Designing a minibinder against NAC domain-containing protein 41-like

The binder covers a surface made of an extended loop near the target's N-terminus, the helix that follows it, and a helical region toward the C-terminus. The target is NAC domain-containing protein 41-like from Rubiaceae, and the sequence shown may be just one domain of it.

Target sequence: MAHPRNSSGDGKQVLNLPFGYRFYPTNDQVIHYLKQKILGGELPADIIPTIDVYSHNPDQLPLDKFKYGVAGEWFFFTHRLAGDLPTTDGYWSPAGLPAEIGLDNRIIGFKQVVDFYWGHSPNGTKSNWTMYEYRLNPDQLDGKVDETTQAKVQNFVACRARNKDKFQPTATGGAIQERIGSLPTNELEFLSSAVMDGGANELAIMPDGKETAPLISAHRIL

The starting binder has 66 residues, with three helices and a loop between the second and third.

Starting sequence: GKSEEEKKEIILEFLRKFLKTFKKEHKEFEKEAKKNGFAAFFRFDFEEFLEDFLDMLEKIFEKLFQ

Here is the predicted structure of the unmutated complex.
């Protein structure tokens, strides 16, 4: 007999998002997500993995464990240690003071910028990687909580990892056009015919005589 | 031979056929997301849509033309 609490509520979910949709929460939404994770509450989707983020050079992060973000951005939960966090080839270092996150005239949490530097602290070279580290304000706990929950509030954080080079989409049109150019034309024509016959994917023509905004935008970019 | 412009036209025709299915999925996602409150966590981005579409085409090519 399986233990029901481990089969549905405790594991990572796999989402099948419609094309073009990405996980892109506001700061207060990140805090809400973190609060629900800490308290074991209901999440809209349990899709953020917990990893030991700050022990890795950023190019060694398991980015494939979070596939729902916009280009150049990934989310992780981690247990946080104070101060600079050295890695094999660099270190993660807090930048400035934490910013307060407000909702309905309350401070619900904090956001700390944590930059990665190549080399040895404090003389490293700033990389293109930043963590935006989110921490729940302990004031968000109503009533008594057990000692384990209290420790999580103090040391369990959400990280929005960002690579500045990949997060700048102004050159994306060229990359998309290059990918299109590499597709073999004859096979593409065959595939288009197979899809109409119910092959690898169901497609439909827009019948109202007007192109949708996505198709008009695709034509402009292509 | 076929040109870059011919490839673009074939892809656009394929995309037109795909968009009817996408329109239905988009409406269903928006309806469910409104009920469950998770729509605010997600954003639609057309360049990401094209990336997903191209990913799909490439996987289909790998299966059919190995």
């Amino acid at each position: 007999m399986a233990h029901p609490r481990n089969s549905s509520g405790d594991g990572k979910q796999v989402l099948n998002l419609p094309f073009g949709y990405r996980f892109y929460p506001t700061n207060d939404q990140v805090i809400h997500y973190l609060k629900q994770k800490i308290l074991g509450g209901e999440l809209p989707a349990d899709i953020i993995p917990t990893i030991d983020v700050y022990s890795h050079n950023p190019d060694q992060l398991p980015l494939d464990k979070f596939k729902y973000g916009v280009a150049g951005e990934w989310f992780f939960f981690t247990h946080r240690l104070a101060g600079d966090l050295p890695t094999t080839d660099g270190y993660w270092s807090p930048a400035g003071l934490p910013a307060e996150i407000g909702l309905d005239n309350r401070i619900i949490g904090f956001k700390q910028v944590v930059d990665f530097y190549w080399g040895h602290s404090p003389n490293g070279t700033k990389s293109n990687w930043t963590m935006y580290e989110y921490r729940l304000n302990p004031d968000q706990l109503d009533g008594k909580v057990d000692e384990t929950t209290q420790a999580k509030v103090q040391n369990f954080v959400a990280c929005r990892a960002r690579n500045k080079d990949k997060f700048q989409p102004t050159a994306t049109g060229g990359a998309i056009q290059e990918r299109i150019g590499s597709l073999p034309t004859n096979e593409l024509e065959f595939l288009s015919s197979a899809v109409m016959d119910g092959g690898a994917n169901e497609l439909a023509i827009m019948p109202d005589g007007k192109e949708t905004a996505p198709l008009i935008s695709a034509h402009r970019i292509l | 031979g076929k040109s870059e412009e011919e490839k673009k036209e074939i892809i656009l025709e394929f995309l037109r056929k795909f968009l009817k299915t996408f329109k239905k999925e988009h409406k269903e996602f928006e309806k469910e997301a409104k009920k469950n409150g998770f729509a605010a966590f997600f954003r639609f981005d057309f360049e990401e849509f094209l990336e997903d579409f191209l990913d799909m085409l490439e996987k289909i090519f790998e299966k059919l033309f190995q």

Every structure here is computed, and every verdict on binding rests on a prediction about the interface, not on a measurement. All replacements are in the binder, and each variant is built from and compared with the best design so far.

1. What does D to L at position 52 do? In the binder's third helix, D52 lies against target F19, hydrogen-bonds to the G20 backbone and forms a salt bridge with R22. Predicted affinity decreases sharply, and the starting design stays. Leucine keeps only the F19 contact, and the binder shifts. The site probably needs the carboxylate, since a hydrocarbon cannot satisfy either polar partner.

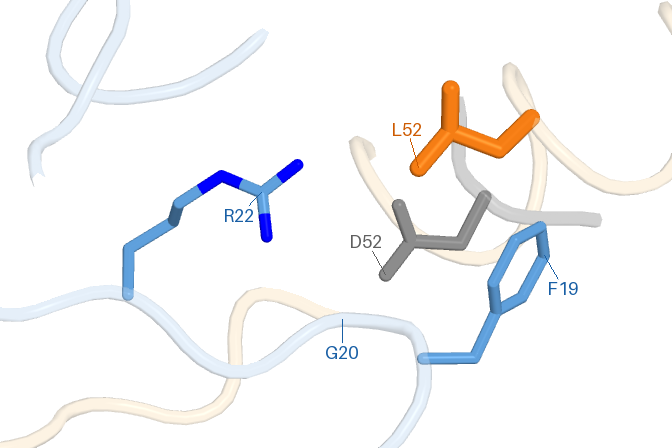
D to L at position 52 with target F19, G20 and R22; in close-ups the old side chain is gray, the new one orange and target residues blue. The close-ups each come from a single predicted structure, whose polar contacts are dashed; the text counts only contacts that most of the models share.

2. What happens with F to E at position 42? This binder loop residue nestles among target L15, L17, R22 and F23. The replacement is predicted to be very harmful and is dropped. The variant has no reliable placement on the target, so its contacts are unknown. Putting a charge into a largely nonpolar patch is the likely cost.

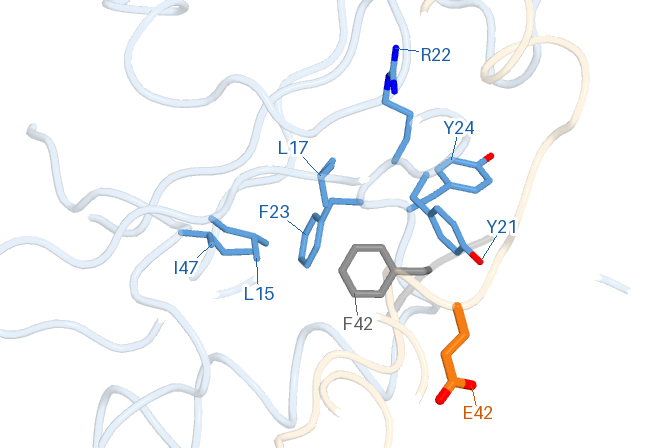
F to E at position 42, with target residues including L15, L17, R22 and F23.

3. How does D to N at position 55 fare? D55, in the binder's third helix, forms a salt bridge with target R179. The change is predicted to be harmless but no improvement, so D55 stays. Asparagine hydrogen-bonds to the same arginine, while binder E51 loses its salt bridge there. A neutral polar partner seems sufficient at this position.

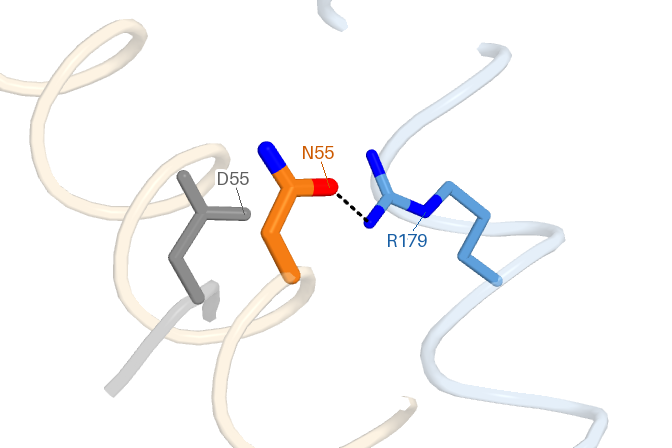
D to N at position 55, with target R179.

4. What follows from F to I at position 29, F to Q at position 44 and D to Q at position 55 together? Binder F29, in the first helix, touches target L17, P18 and Y21; loop residue F44 covers target G20 and Y21; and D55 pairs with target R179. The variant comes out far behind in the prediction and is discarded. Its placement is too uncertain to read contacts from. Removing both rings beside target Y21 may be responsible, but the replacements cannot be judged separately.

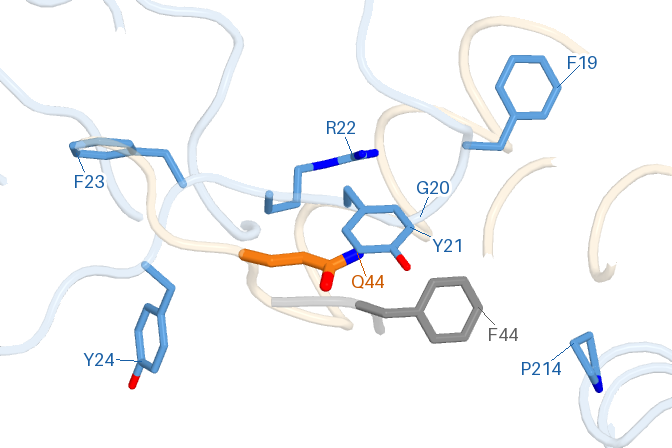
F to Q at position 44, with the variant laid onto the earlier design's pose, near target G20 and Y21.

5. What is the effect of F to M at position 41? In the binder's second helix, F41 contacts target F23, Q29, Y33 and P44, and its backbone hydrogen-bonds to that of Y24. Predicted affinity increases, making this the best design so far. Methionine trades target P44 for P25 and keeps the rest, while binder K8 and I11 reach target F190 as the pose adjusts. A flexible nonpolar chain may fit this pocket more easily than a rigid ring.

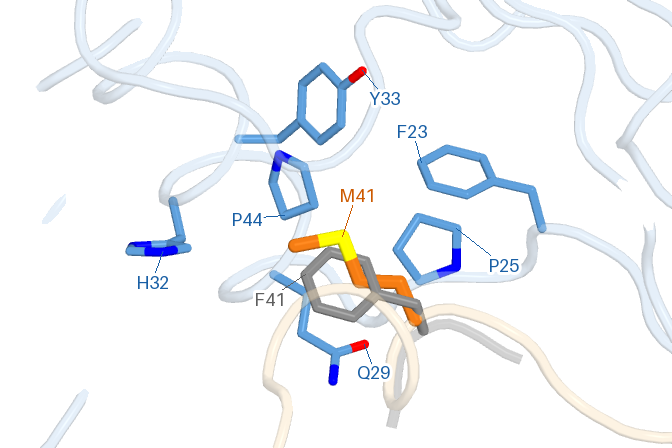
F to M at position 41, with target F23, P25, Q29, H32, Y33 and P44.

6. What about G to P at position 37, R to P at position 43 and F to K at position 46? Binder G37 and F46, in the second and third helices, have no consistent target contact. Loop residue R43 lies on target Y24 and makes a backbone hydrogen bond with R22. The combination is computed to be favorable, and all three replacements are carried forward. P43 preserves the old contacts, P37 grazes target Q29 and H32, and K46 grazes target N201. These contacts explain little. The prolines may stiffen the backbone, but no single replacement can take the credit.

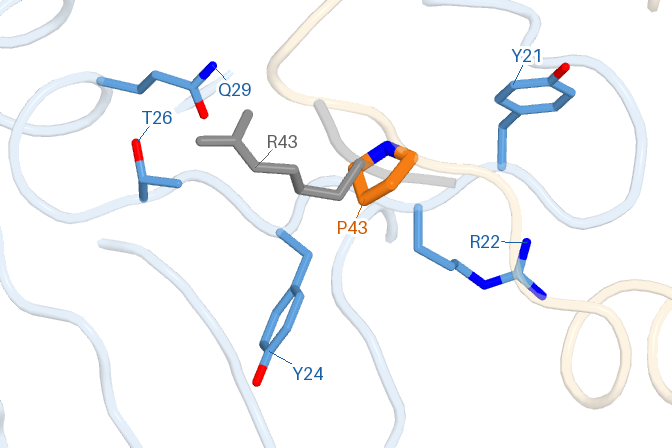
R to P at position 43, with target residues including R22 and Y24.

7. How do F to Y at position 18, E to I at position 32 and K to Q at position 63 perform? F18, in the binder's first helix, rests on target F19, M206 and P207, while binder E32 and K63 make no lasting contact. Predicted affinity is lower, and the set is dropped. Tyrosine keeps target F19 but exchanges M206 and P207 for G209; the other new residues stay off the target. The hydroxyl may suit these nonpolar surroundings poorly, though the other replacements could also matter.

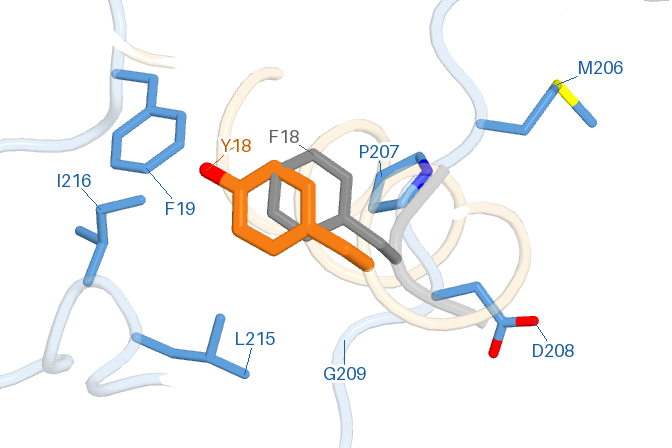
F to Y at position 18, with target residues including F19, M206, P207 and G209.

8. What comes of D to N at position 52, L to E at position 54 and I to V at position 60, all in the third helix? Binder D52 engages target F19, G20 and R22, L54 lies against target R179 and I180, and I60 has no regular partner. The variant is computed to be strongly unfavorable and is not kept. N52 retains only target F19, E54 touches target G173 and sits near the like-charged E187, and V60 brushes target I221. The lost polar bonds echo variant 1, but charge repulsion could also contribute.

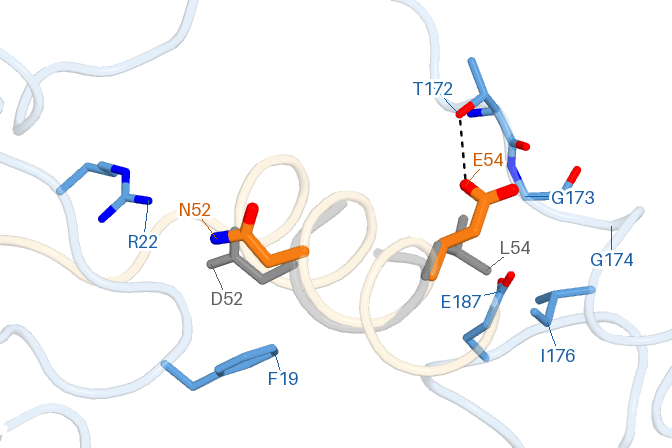
L to E at position 54 and D to N at position 52, with the old binder laid onto the new pose, near target F19, R22, G173 and E187.

9. What does F to W at position 22 bring? F22, in the binder's first helix, touches target F19 and I205. The replacement is predicted to be helpful and joins the best design so far. Tryptophan lies against target P18 and F19 and hydrogen-bonds to the F19 backbone, while binder E25 and F29 gain contacts on the same loop. The likely advantage is a broad ring that also carries a hydrogen-bond donor.

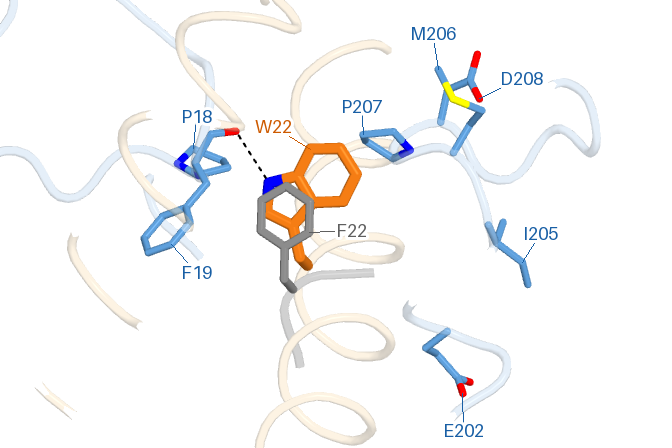
F to W at position 22, with target residues including P18, F19 and I205.

10. What happens with E to G at position 47? Early in the binder's third helix, E47 only skims target G173 and I176. Predicted affinity is about the same, so E47 stays. Glycine still brushes target I176, suggesting that the side chain contributes little.

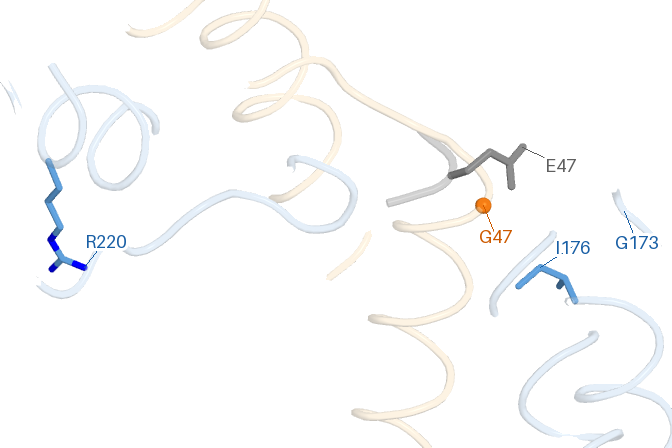
E to G at position 47, with target G173, I176 and R220.

11. How does L to M at position 19 compare? Binder L19, in the first helix, rests on target L203. The variant comes out roughly level in the prediction and is not adopted. Methionine touches target G198 instead. As the pose moves, binder K23 hydrogen-bonds to the G198 backbone and binder L15 leaves target F190. Gains and losses may cancel.

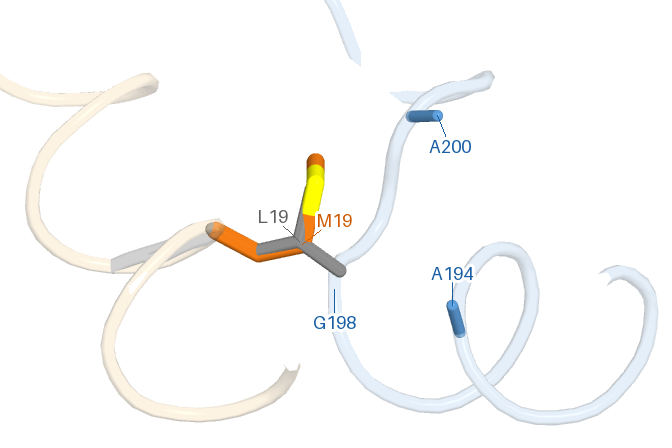
L to M at position 19, with the old binder laid onto the new pose, near target A194, G198 and A200.

12. What is the result of E to M at position 58? E58, in the binder's third helix, forms a salt bridge with target R179. Predicted affinity hardly changes, and E58 is retained. Methionine gives up that bridge and only grazes target E187. The bridge seems dispensable, perhaps because binder E51 and D55 also pair with the arginine.

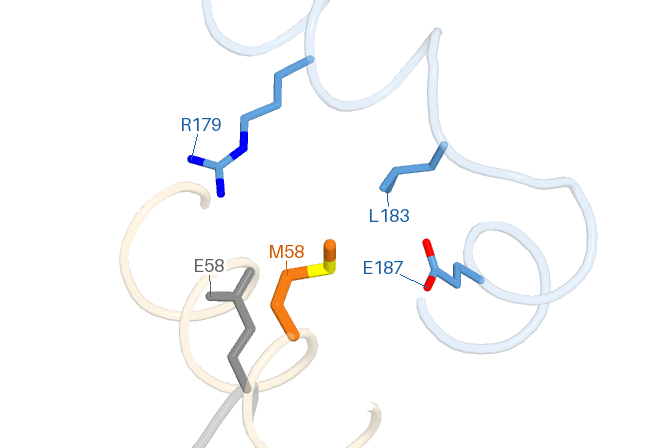
E to M at position 58, with target R179, L183 and E187.

13. Where does M to D at position 41 lead? Binder M41 sits among target F23, P25, Q29 and Y33, with a backbone hydrogen bond to Y24. Predicted affinity is much lower, so methionine stays. Aspartate keeps these contacts and even adds a hydrogen bond to target Y33. That bond probably cannot repay the cost of burying a charge beside aromatic rings and a proline.

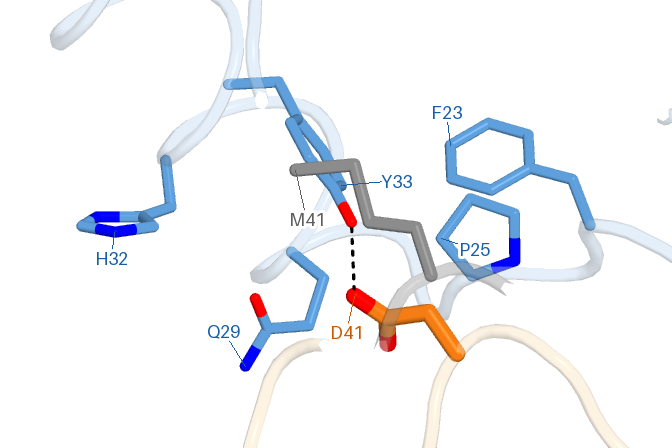
M to D at position 41, with target F23, P25, Q29, H32 and Y33.

14. What about M to I at position 41? The starting point is again methionine against target F23, P25, Q29 and Y33, bonded through its backbone to Y24. The replacement is computed to be highly unfavorable and is dropped. Isoleucine has the same partners, so its own contacts do not explain the result. Elsewhere, binder L15, L19 and F38 lose contacts. Branching next to the backbone, which methionine and phenylalanine both lack, may disturb how the binder sits.

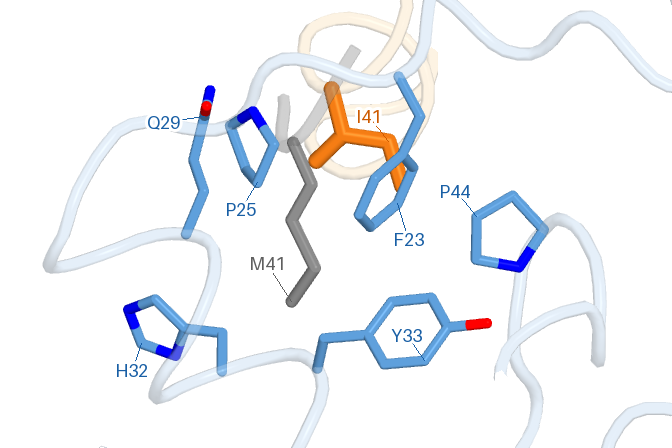
M to I at position 41, with target F23, P25, Q29, H32, Y33 and P44.

15. What does W to I at position 22 do? Binder W22 covers target P18 and F19 and hydrogen-bonds to the F19 backbone. The variant comes out behind in the prediction, and tryptophan remains. Isoleucine touches only target F19, and although binder H26 picks up a hydrogen bond to that backbone, binder E25 leaves target P18. The smaller side chain probably covers too little of the loop.

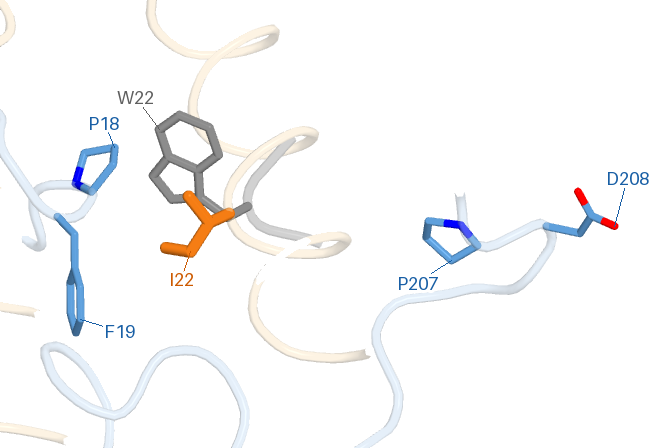
W to I at position 22, with target P18, F19, P207 and D208.

The best design overall is variant 9, which carries W22, P37, M41, P43 and K46. Its predicted affinity is much higher than that of the starting design, and its interface is modelled with confidence.

Final sequence: GKSEEEKKEIILEFLRKFLKTWKKEHKEFEKEAKKNPFAAMFPFDKEEFLEDFLDMLEKIFEKLFQ

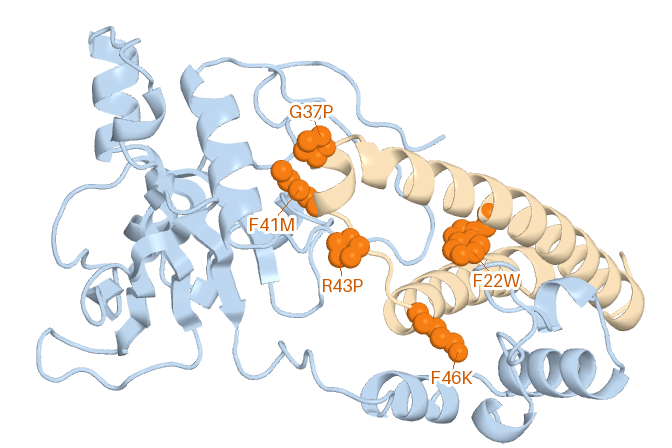
The final complex, with the target pale blue, the binder pale orange and side chains that differ from the start as orange spheres.

The predictions favor a binder that grips the target's loop from L15 to P25. Binder positions 22, 41, 42 and 52 carry this interface most clearly. Their preferred side chains are tryptophan at 22 against target P18 and F19, methionine at 41 beside target F23 and Y33, phenylalanine at 42 among target L15, L17 and F23, and aspartate at 52 facing target G20 and R22. Backbone hydrogen bonds from binder positions 41, 43 and 45 run along the same loop.

On weaker evidence, from grouped replacements, the predictions favor keeping binder F18, F29, F44 and L54 and adopting P37, P43 and K46 together. Binder positions 19, 47, 55 and 58 each tolerate the single replacement made there. The models argue against an acidic side chain at 41 or 42, isoleucine at 22 or 41, and loss of the carboxylate at 52.